Refining a nanobody against a DUF2789 protein

A tryptophan, with its broad aromatic ring, sits on a helix near the end of the target, a DUF2789 domain-containing protein from Pseudomonadota. Its neighbors are a mix of nonpolar and charged residues.

Target sequence, possibly one domain of the protein: MQAPFHPMSQLFSQLGLDNRPQAITRFVDEHPLPQEISIVAAPFFSYSQCEFLREGREEDSDWCELIDQLEVMLHWKALH

Starting nanobody (VHH): QVQLVESGGGLVQAGGSLRLSCAASGYTDSINRTGWYRQAPGKERELVAGIEAGDGKTYYADSVKGRFTISRDNAKNTVYLQMNSLKPEDTAVYYCAAFVYDDNIGAYWGQGTQVTVSS

Computed backbone of the complex, before any changes:
Amino acid sequence: MQAPFHPMSQLFSQLGLDNRPQAITRFVDEHPLPQEISIVAAPFFSYSQCEFLREGREEDSDWCELIDQLEVMLHWKALH
Amino acid sequence: QVQLVESGGGLVQAGGSLRLSCAASGYTDSINRTGWYRQAPGKERELVAGIEAGDGKTYYADSVKGRFTISRDNAKNTVYLQMNSLKPEDTAVYYCAAFVYDDNIGAYWGQGTQVTVSS
């Protein structure tokens, strides 16, 4: 039995954010993150959101991969 | 769901040129952005160039502006990186990344192609 895949919508739900596809896209577009700033220190997340992201990334789990993907997507939007 | 295959890397002398290709297969209609990243030994992966699928807007790192050109061939689902006036500091593994922003939101990576620029 294959380990369950967590879609990006589950990560957004855990963060307490609107997890519909268009809401996720809008969030990424509206929250550029400078490449030198880690997602776990992003200024647009609350303390508890940052703690969830930090803990999820440190565990060898499906969360780690999704968090890394979100970080890359947020960093893309900081480009001009 | 999206597979990427890079090609075109190799050994080239400084001042030379190479063209990298990133061929996409699978659910390619859902790709919103394609980018080229590079990673030199002991360094972090950095975004080098990117292209938007919709309006074709392009982006470049300052270190490659005027030397590198990203382009897309929609008929072949392939994105190219034309690298001119190569320098030894361009030596790295180059990775293609595709970004999907709809129901299957995520980033998909190729395995990389080595570019080595000798002085």

All structures and binding effects here are predictions, not measurements, and may be mistaken. Numbering is sequential along each chain, not by an antibody scheme. Every replacement is in the nanobody. Each variant is built on and compared with the reference, the best design so far, and its replacements carry forward only if it improves on that design.

Q: What happens with leucine in place of Tyr101 and glutamine in place of Ala107, both in CDR3?

A: The starting design has no reliable pose, so neither original residue has known partners. The predicted effect is negative. The variant also lacks a settled position, leaving no contacts to explain the result.

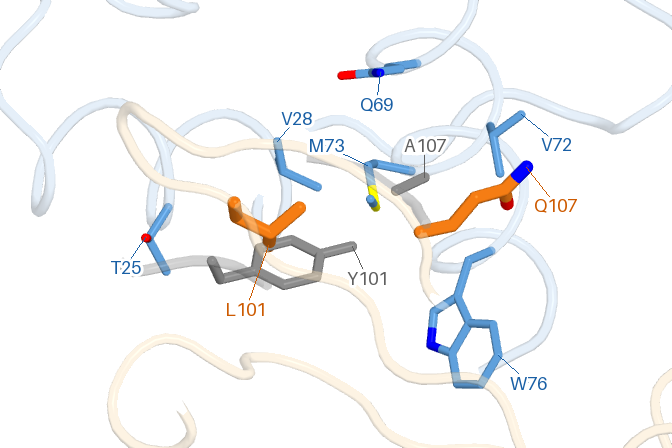
Leucine at 101 and glutamine at 107 near target Thr25, Gln69 and Met73, with old side chains gray, new ones orange and target residues blue. In every panel, a dashed line is a polar contact in that particular model; the discussion ignores those that don't recur across predictions.

Q: What about valine in place of Ile105?

A: This CDR3 isoleucine likewise has no assignable contacts. Predicted affinity stays about the same. Removing one carbon leaves the pose uncertain, and the starting design remains the reference.

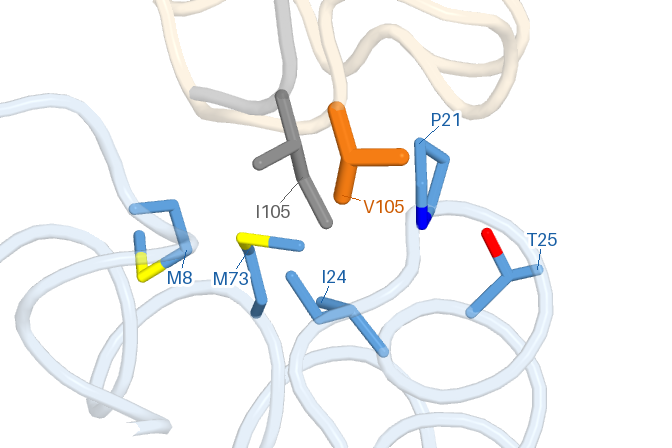
Valine at 105 with target Met8, Ile24 and Thr25.

Q: And leucine in place of Phe99 together with valine in place of Ile105?

A: Neither CDR3 residue has defined partners beforehand. The calculation favors the pair, which enters the reference. A credible pose appears, with Leu99 against target Met73 and Trp76, and Val105 against target Met8 and Ile24. Since valine alone changes little, leucine probably makes the difference, perhaps fitting where a rigid ring cannot, though it may need the valine.

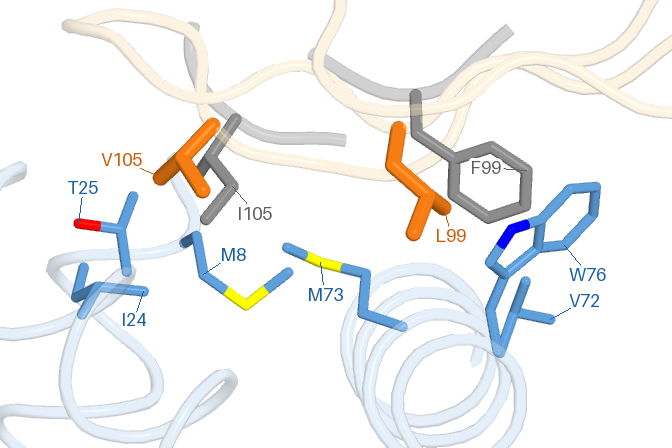
Leucine at 99 and valine at 105 with target Met8, Ile24, Met73 and Trp76.

Q: How does the design fare with lysine in place of Ala97 and glycine in place of Leu99?

A: In CDR3, Ala97 grazes target Trp76, while Leu99 rests on it and Met73. Predicted affinity falls sharply, and the pose is lost. Glycine removes nonpolar packing and lysine brings a long, charged chain to a seemingly tight spot; either could be responsible.

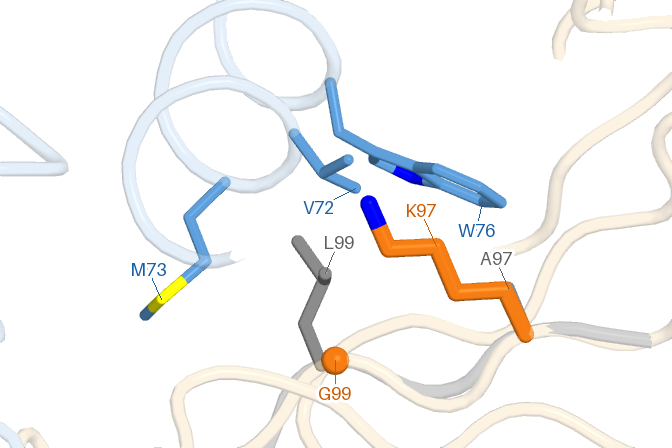
Lysine at 97 and glycine at 99, overlaid on the earlier pose by target Met73 and Trp76.

Q: What follows from isoleucine in place of Val105 and threonine in place of Ala107?

A: Val105 touches target Met8 and Ile24. Ala107 lies against target Gln69 and Val72, its backbone hydrogen bonding to Gln69. The pair is expected to reduce affinity and leaves no dependable pose. Both side chains grow, so crowding is plausible at either position.

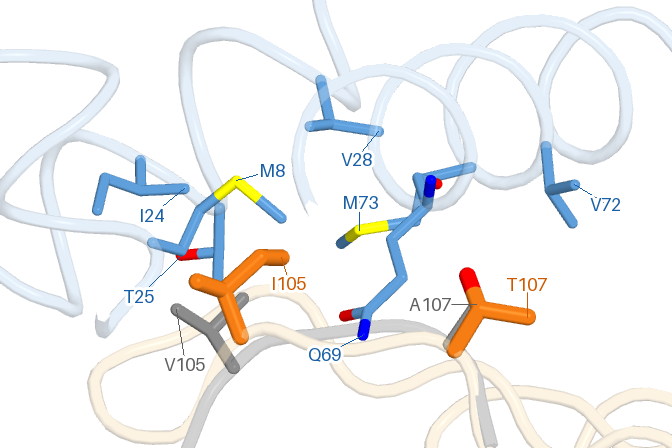
Isoleucine at 105 and threonine at 107, overlaid on the earlier pose by target Met8, Ile24, Gln69 and Val72.

Q: What does glutamine in place of Ala107 do by itself?

A: Alanine supplies that same backbone bond and packing at target Gln69 and Val72. The calculation strongly disfavors the replacement, and no clear binding mode remains. With the backbone so close to the target helix, there is probably little room for a long polar side chain.

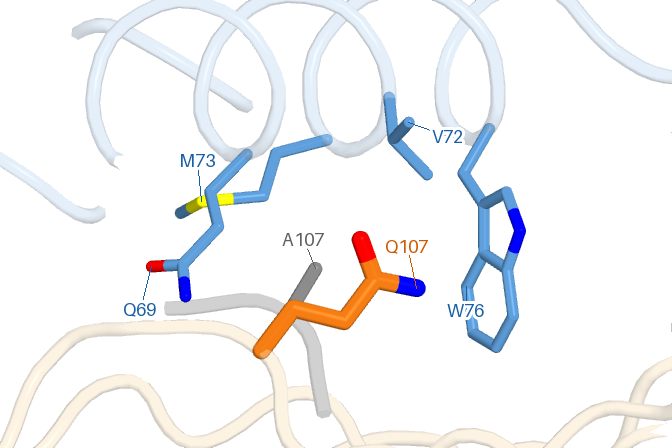
Glutamine at 107 with target Gln69, Val72 and Met73.

Q: What about leucine in place of both Asp103 and Gly106?

A: Within CDR3, Asp103 brushes target Pro21, and Gly106 lightly touches target Met8, Gln69 and Met73. The variant is predicted to destabilize the complex, and its placement becomes uncertain. Extra nonpolar surface helps only where it fits, and either leucine might distort the loop.

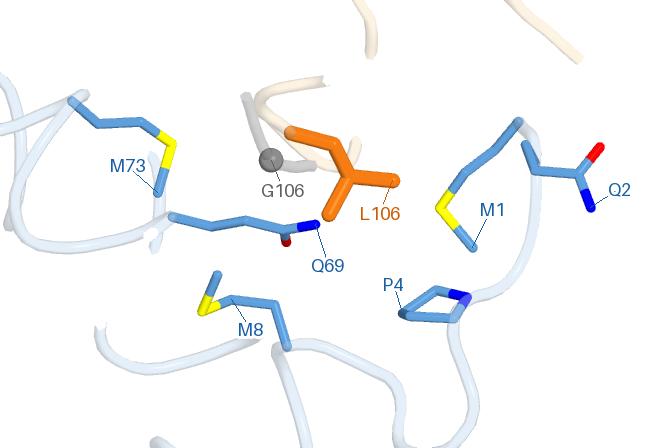
Leucine at 106 with target Met8, Gln69 and Met73.

Q: And threonine in place of Val105 with leucine in place of Gly106?

A: Valine covers target Met8 and Ile24, while glycine skims the surface alongside. The predicted effect is negative, with no trustworthy pose. Threonine puts a hydroxyl on a nonpolar patch and leucine adds bulk, but their effects cannot be separated.

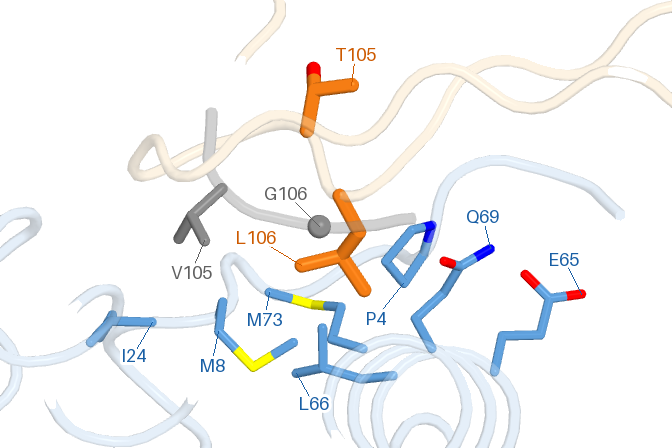
Threonine at 105 and leucine at 106 with target Met8, Ile24, Gln69 and Met73.

Q: What is the effect of glutamate in place of Gly106?

A: Glycine sits lightly against target Met8, Gln69 and Met73. Predicted affinity falls steeply, and the model cannot place the binder. A charge between methionines is likely costly; taken with the leucine variants, this suggests a need for glycine's small size or flexibility.

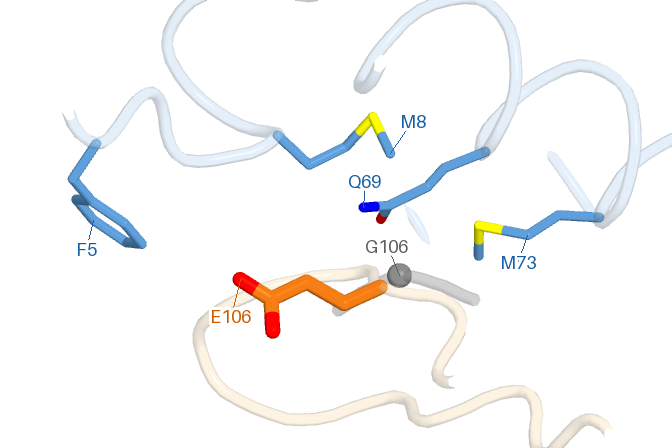
Glutamate at 106, overlaid on the earlier pose by target Met8, Gln69 and Met73.

Q: In CDR1, what comes of arginine in place of Gly35?

A: Gly35 just reaches target Trp76. The replacement is expected to reduce affinity greatly, and the pose dissolves. Arginine can stack on tryptophan, but here it probably fills space that the ring needs.

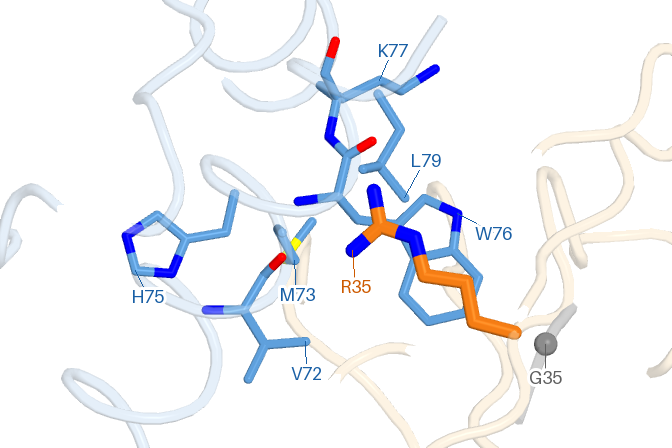
Arginine at 35, overlaid on the earlier pose by target His75, Trp76 and Lys77.

Q: How about serine in place of Ala107?

A: Alanine nestles against target Gln69 and Val72. Serine is disfavored by the calculation and yields no firm pose. Even one added hydroxyl is unwelcome, which, with the glutamine and threonine variants, suggests a snug site suited to a methyl group.

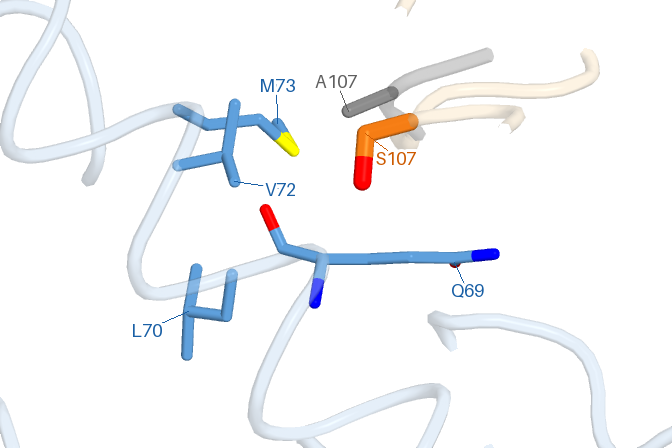
Serine at 107 with target Gln69, Val72 and Met73.

Q: What happens with leucine in place of Thr34 and methionine in place of Gly35?

A: Both CDR1 residues make glancing contact with target Trp76. Predicted affinity falls, and the binder's position is unresolved. Methionine may crowd the ring, as suspected for arginine, although leucine could also contribute.

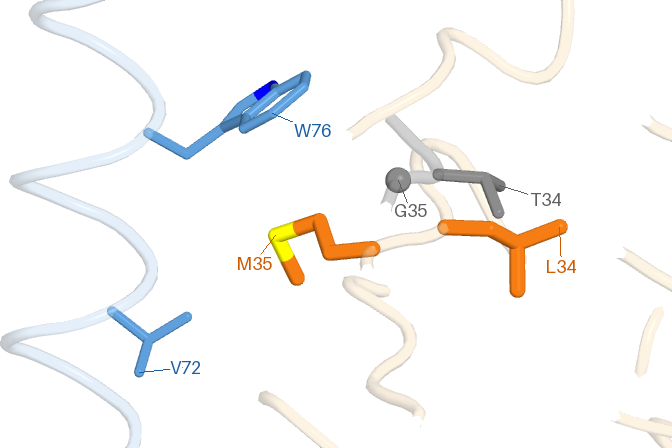
Leucine at 34 and methionine at 35 with target Val72 and Trp76.

Q: What does arginine in place of Tyr101 bring?

A: Tyrosine lies against target Thr25, Met73 and Lys77. The predicted effect is positive, making this the reference. Arg101 itself holds no persistent contact. In the binder's framework, however, Arg45 gains a salt bridge to target Glu71, while nearing the like-charged target Arg57, and Trp109 settles on target Asp68. The benefit may come from a shift of the whole binder.

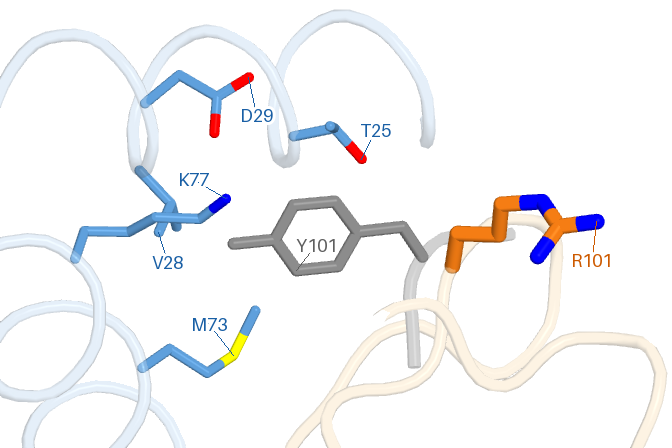
Arginine at 101 with target Thr25, Asp29, Met73 and Lys77.

Q: And isoleucine in place of Thr34?

A: Threonine makes only marginal contact with target Trp76. The replacement is predicted to stabilize the complex and is kept. Isoleucine touches the ring just as lightly, while binder Arg101 now meets target Thr25. Isoleucine retains threonine's branching near the backbone and may firm up the binder, but local contacts do not explain the gain.

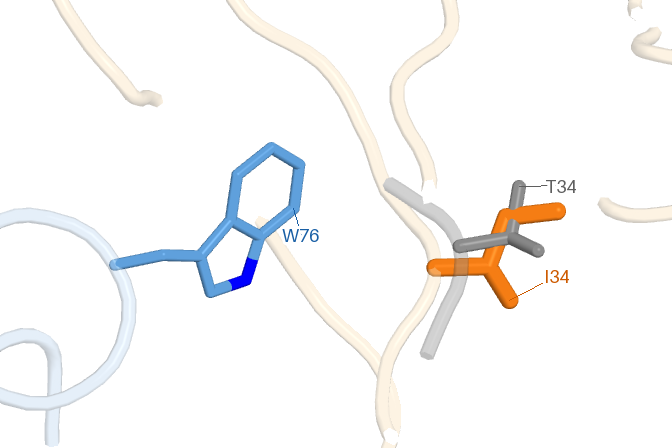
Isoleucine at 34 with target Trp76.

Q: What follows from serine in place of Asp103?

A: Aspartate only grazes target Pro21. The predicted effect is strongly negative, and no stable pose survives. So faint a contact cannot account for this; the aspartate may help shape CDR3.

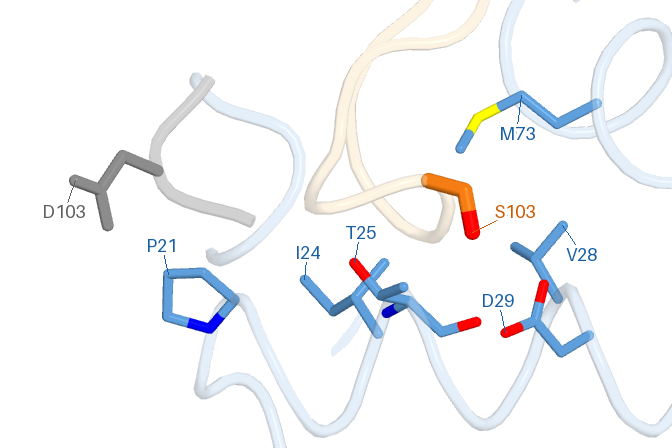
Serine at 103, overlaid on the earlier pose by target Pro21, Ile24 and Thr25.

Q: What about tyrosine in place of Asn104?

A: This CDR3 asparagine has no lasting contact with the target. The calculation heavily disfavors the variant, which has no convincing pose. Contacts offer no explanation, though the ring may disturb the loop in this particular sequence.

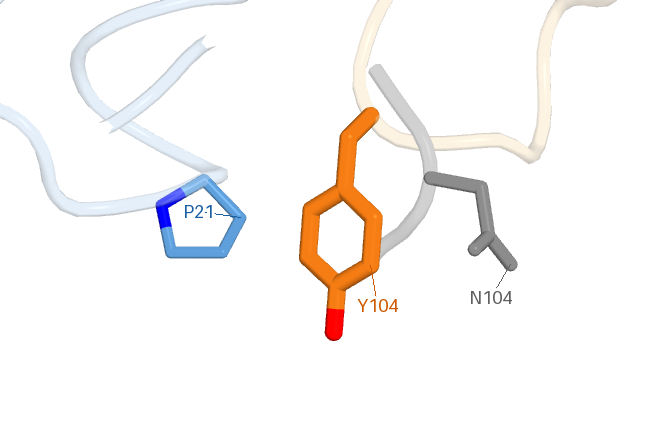
Tyrosine at 104 with target Pro21.

Q: How does phenylalanine in place of Arg33 fare?

A: In CDR1, Arg33 lies on target Trp76 and hydrogen bonds to the backbone of Trp76 and Leu79, close to the target's like-charged Lys77. Predicted affinity drops markedly, and the pose is lost. Phenylalanine cannot make those bonds, which probably matter more than relief from repulsion.

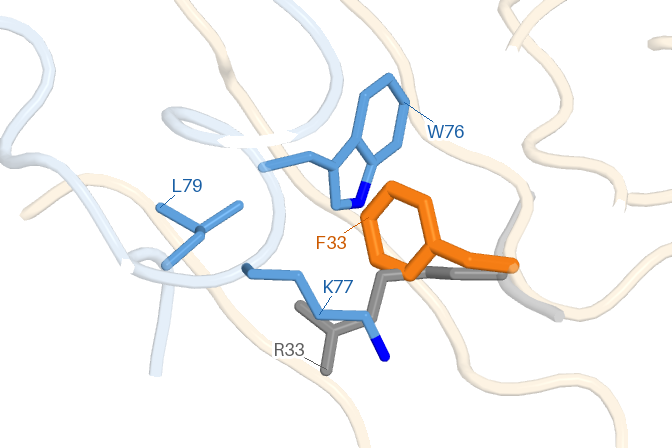
Phenylalanine at 33, overlaid on the earlier pose by target Trp76, Lys77 and Leu79.

Q: What happens with tyrosine in place of both Arg101 and Asn104?

A: Arg101 by now rests on target Thr25 and forms a salt bridge with target Asp29, while Asn104 has no regular partner. The pair is expected to enhance affinity and becomes the reference. Tyr101 packs against both target residues and hydrogen bonds to Asp29, binder Val105 reaches Thr25, and Tyr104 makes no sustained contact. Each tyrosine is the less favored choice in an earlier comparison, so their value apparently depends on the surrounding sequence.

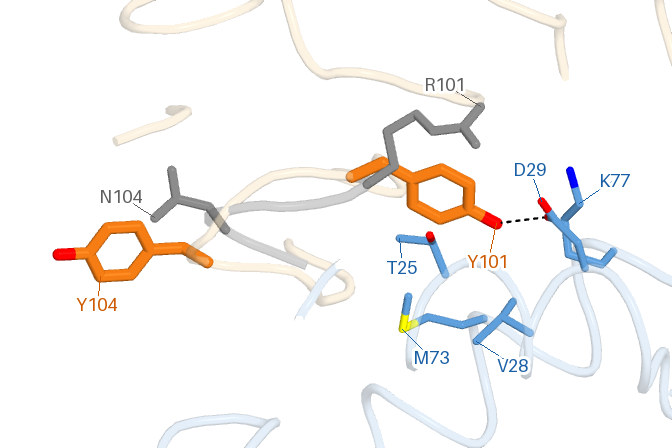
Tyrosines at 101 and 104 with target Thr25, Val28 and Asp29.

This last variant is the best overall, strongly favored over the start and with a confidently modelled interface. It differs by Ile34, Leu99, Tyr104 and Val105.

Final sequence: QVQLVESGGGLVQAGGSLRLSCAASGYTDSINRIGWYRQAPGKERELVAGIEAGDGKTYYADSVKGRFTISRDNAKNTVYLQMNSLKPEDTAVYYCAALVYDDYVGAYWGQGTQVTVSS

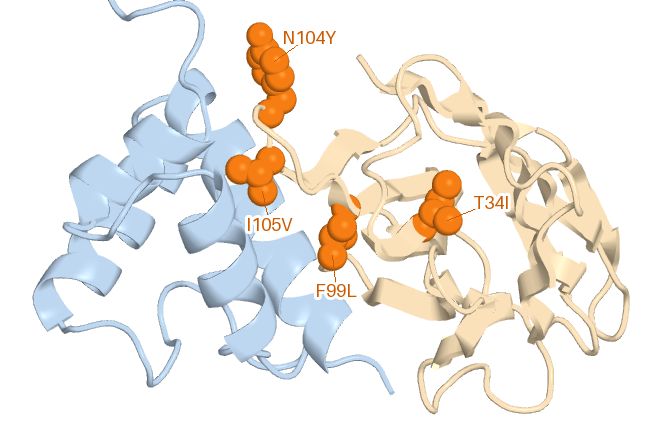
The final complex, with the target pale blue, the binder pale orange and side chains that differ from the start as orange spheres.

For this target, the predictions favor surrounding its Trp76 with binder Leu99, Ala97, Leu47 and Arg33, the arginine also bonding to the target backbone. They favor compact, nonpolar Val105 on target Met8 and Ile24, and alanine at 107 against target Gln69 and Val72. Near target Thr25 and Asp29, position 101 takes tyrosine or arginine depending on context, and isoleucine is preferred to threonine at 34.

Other modelled contacts go untested: binder Arg45 pairs with target Asp68 and Glu71, Trp109 covers target Asp68, Gln69 and Val72, Asn32 bonds to target Lys77, and Tyr59 meets target Leu79 and His80.

The calculations argue against enlarging the binder's Gly35, Gly106 or Ala107, giving up Arg33 or Asp103, or adding Tyr104 while Arg101 is present. A light contact here is no promise of spare room.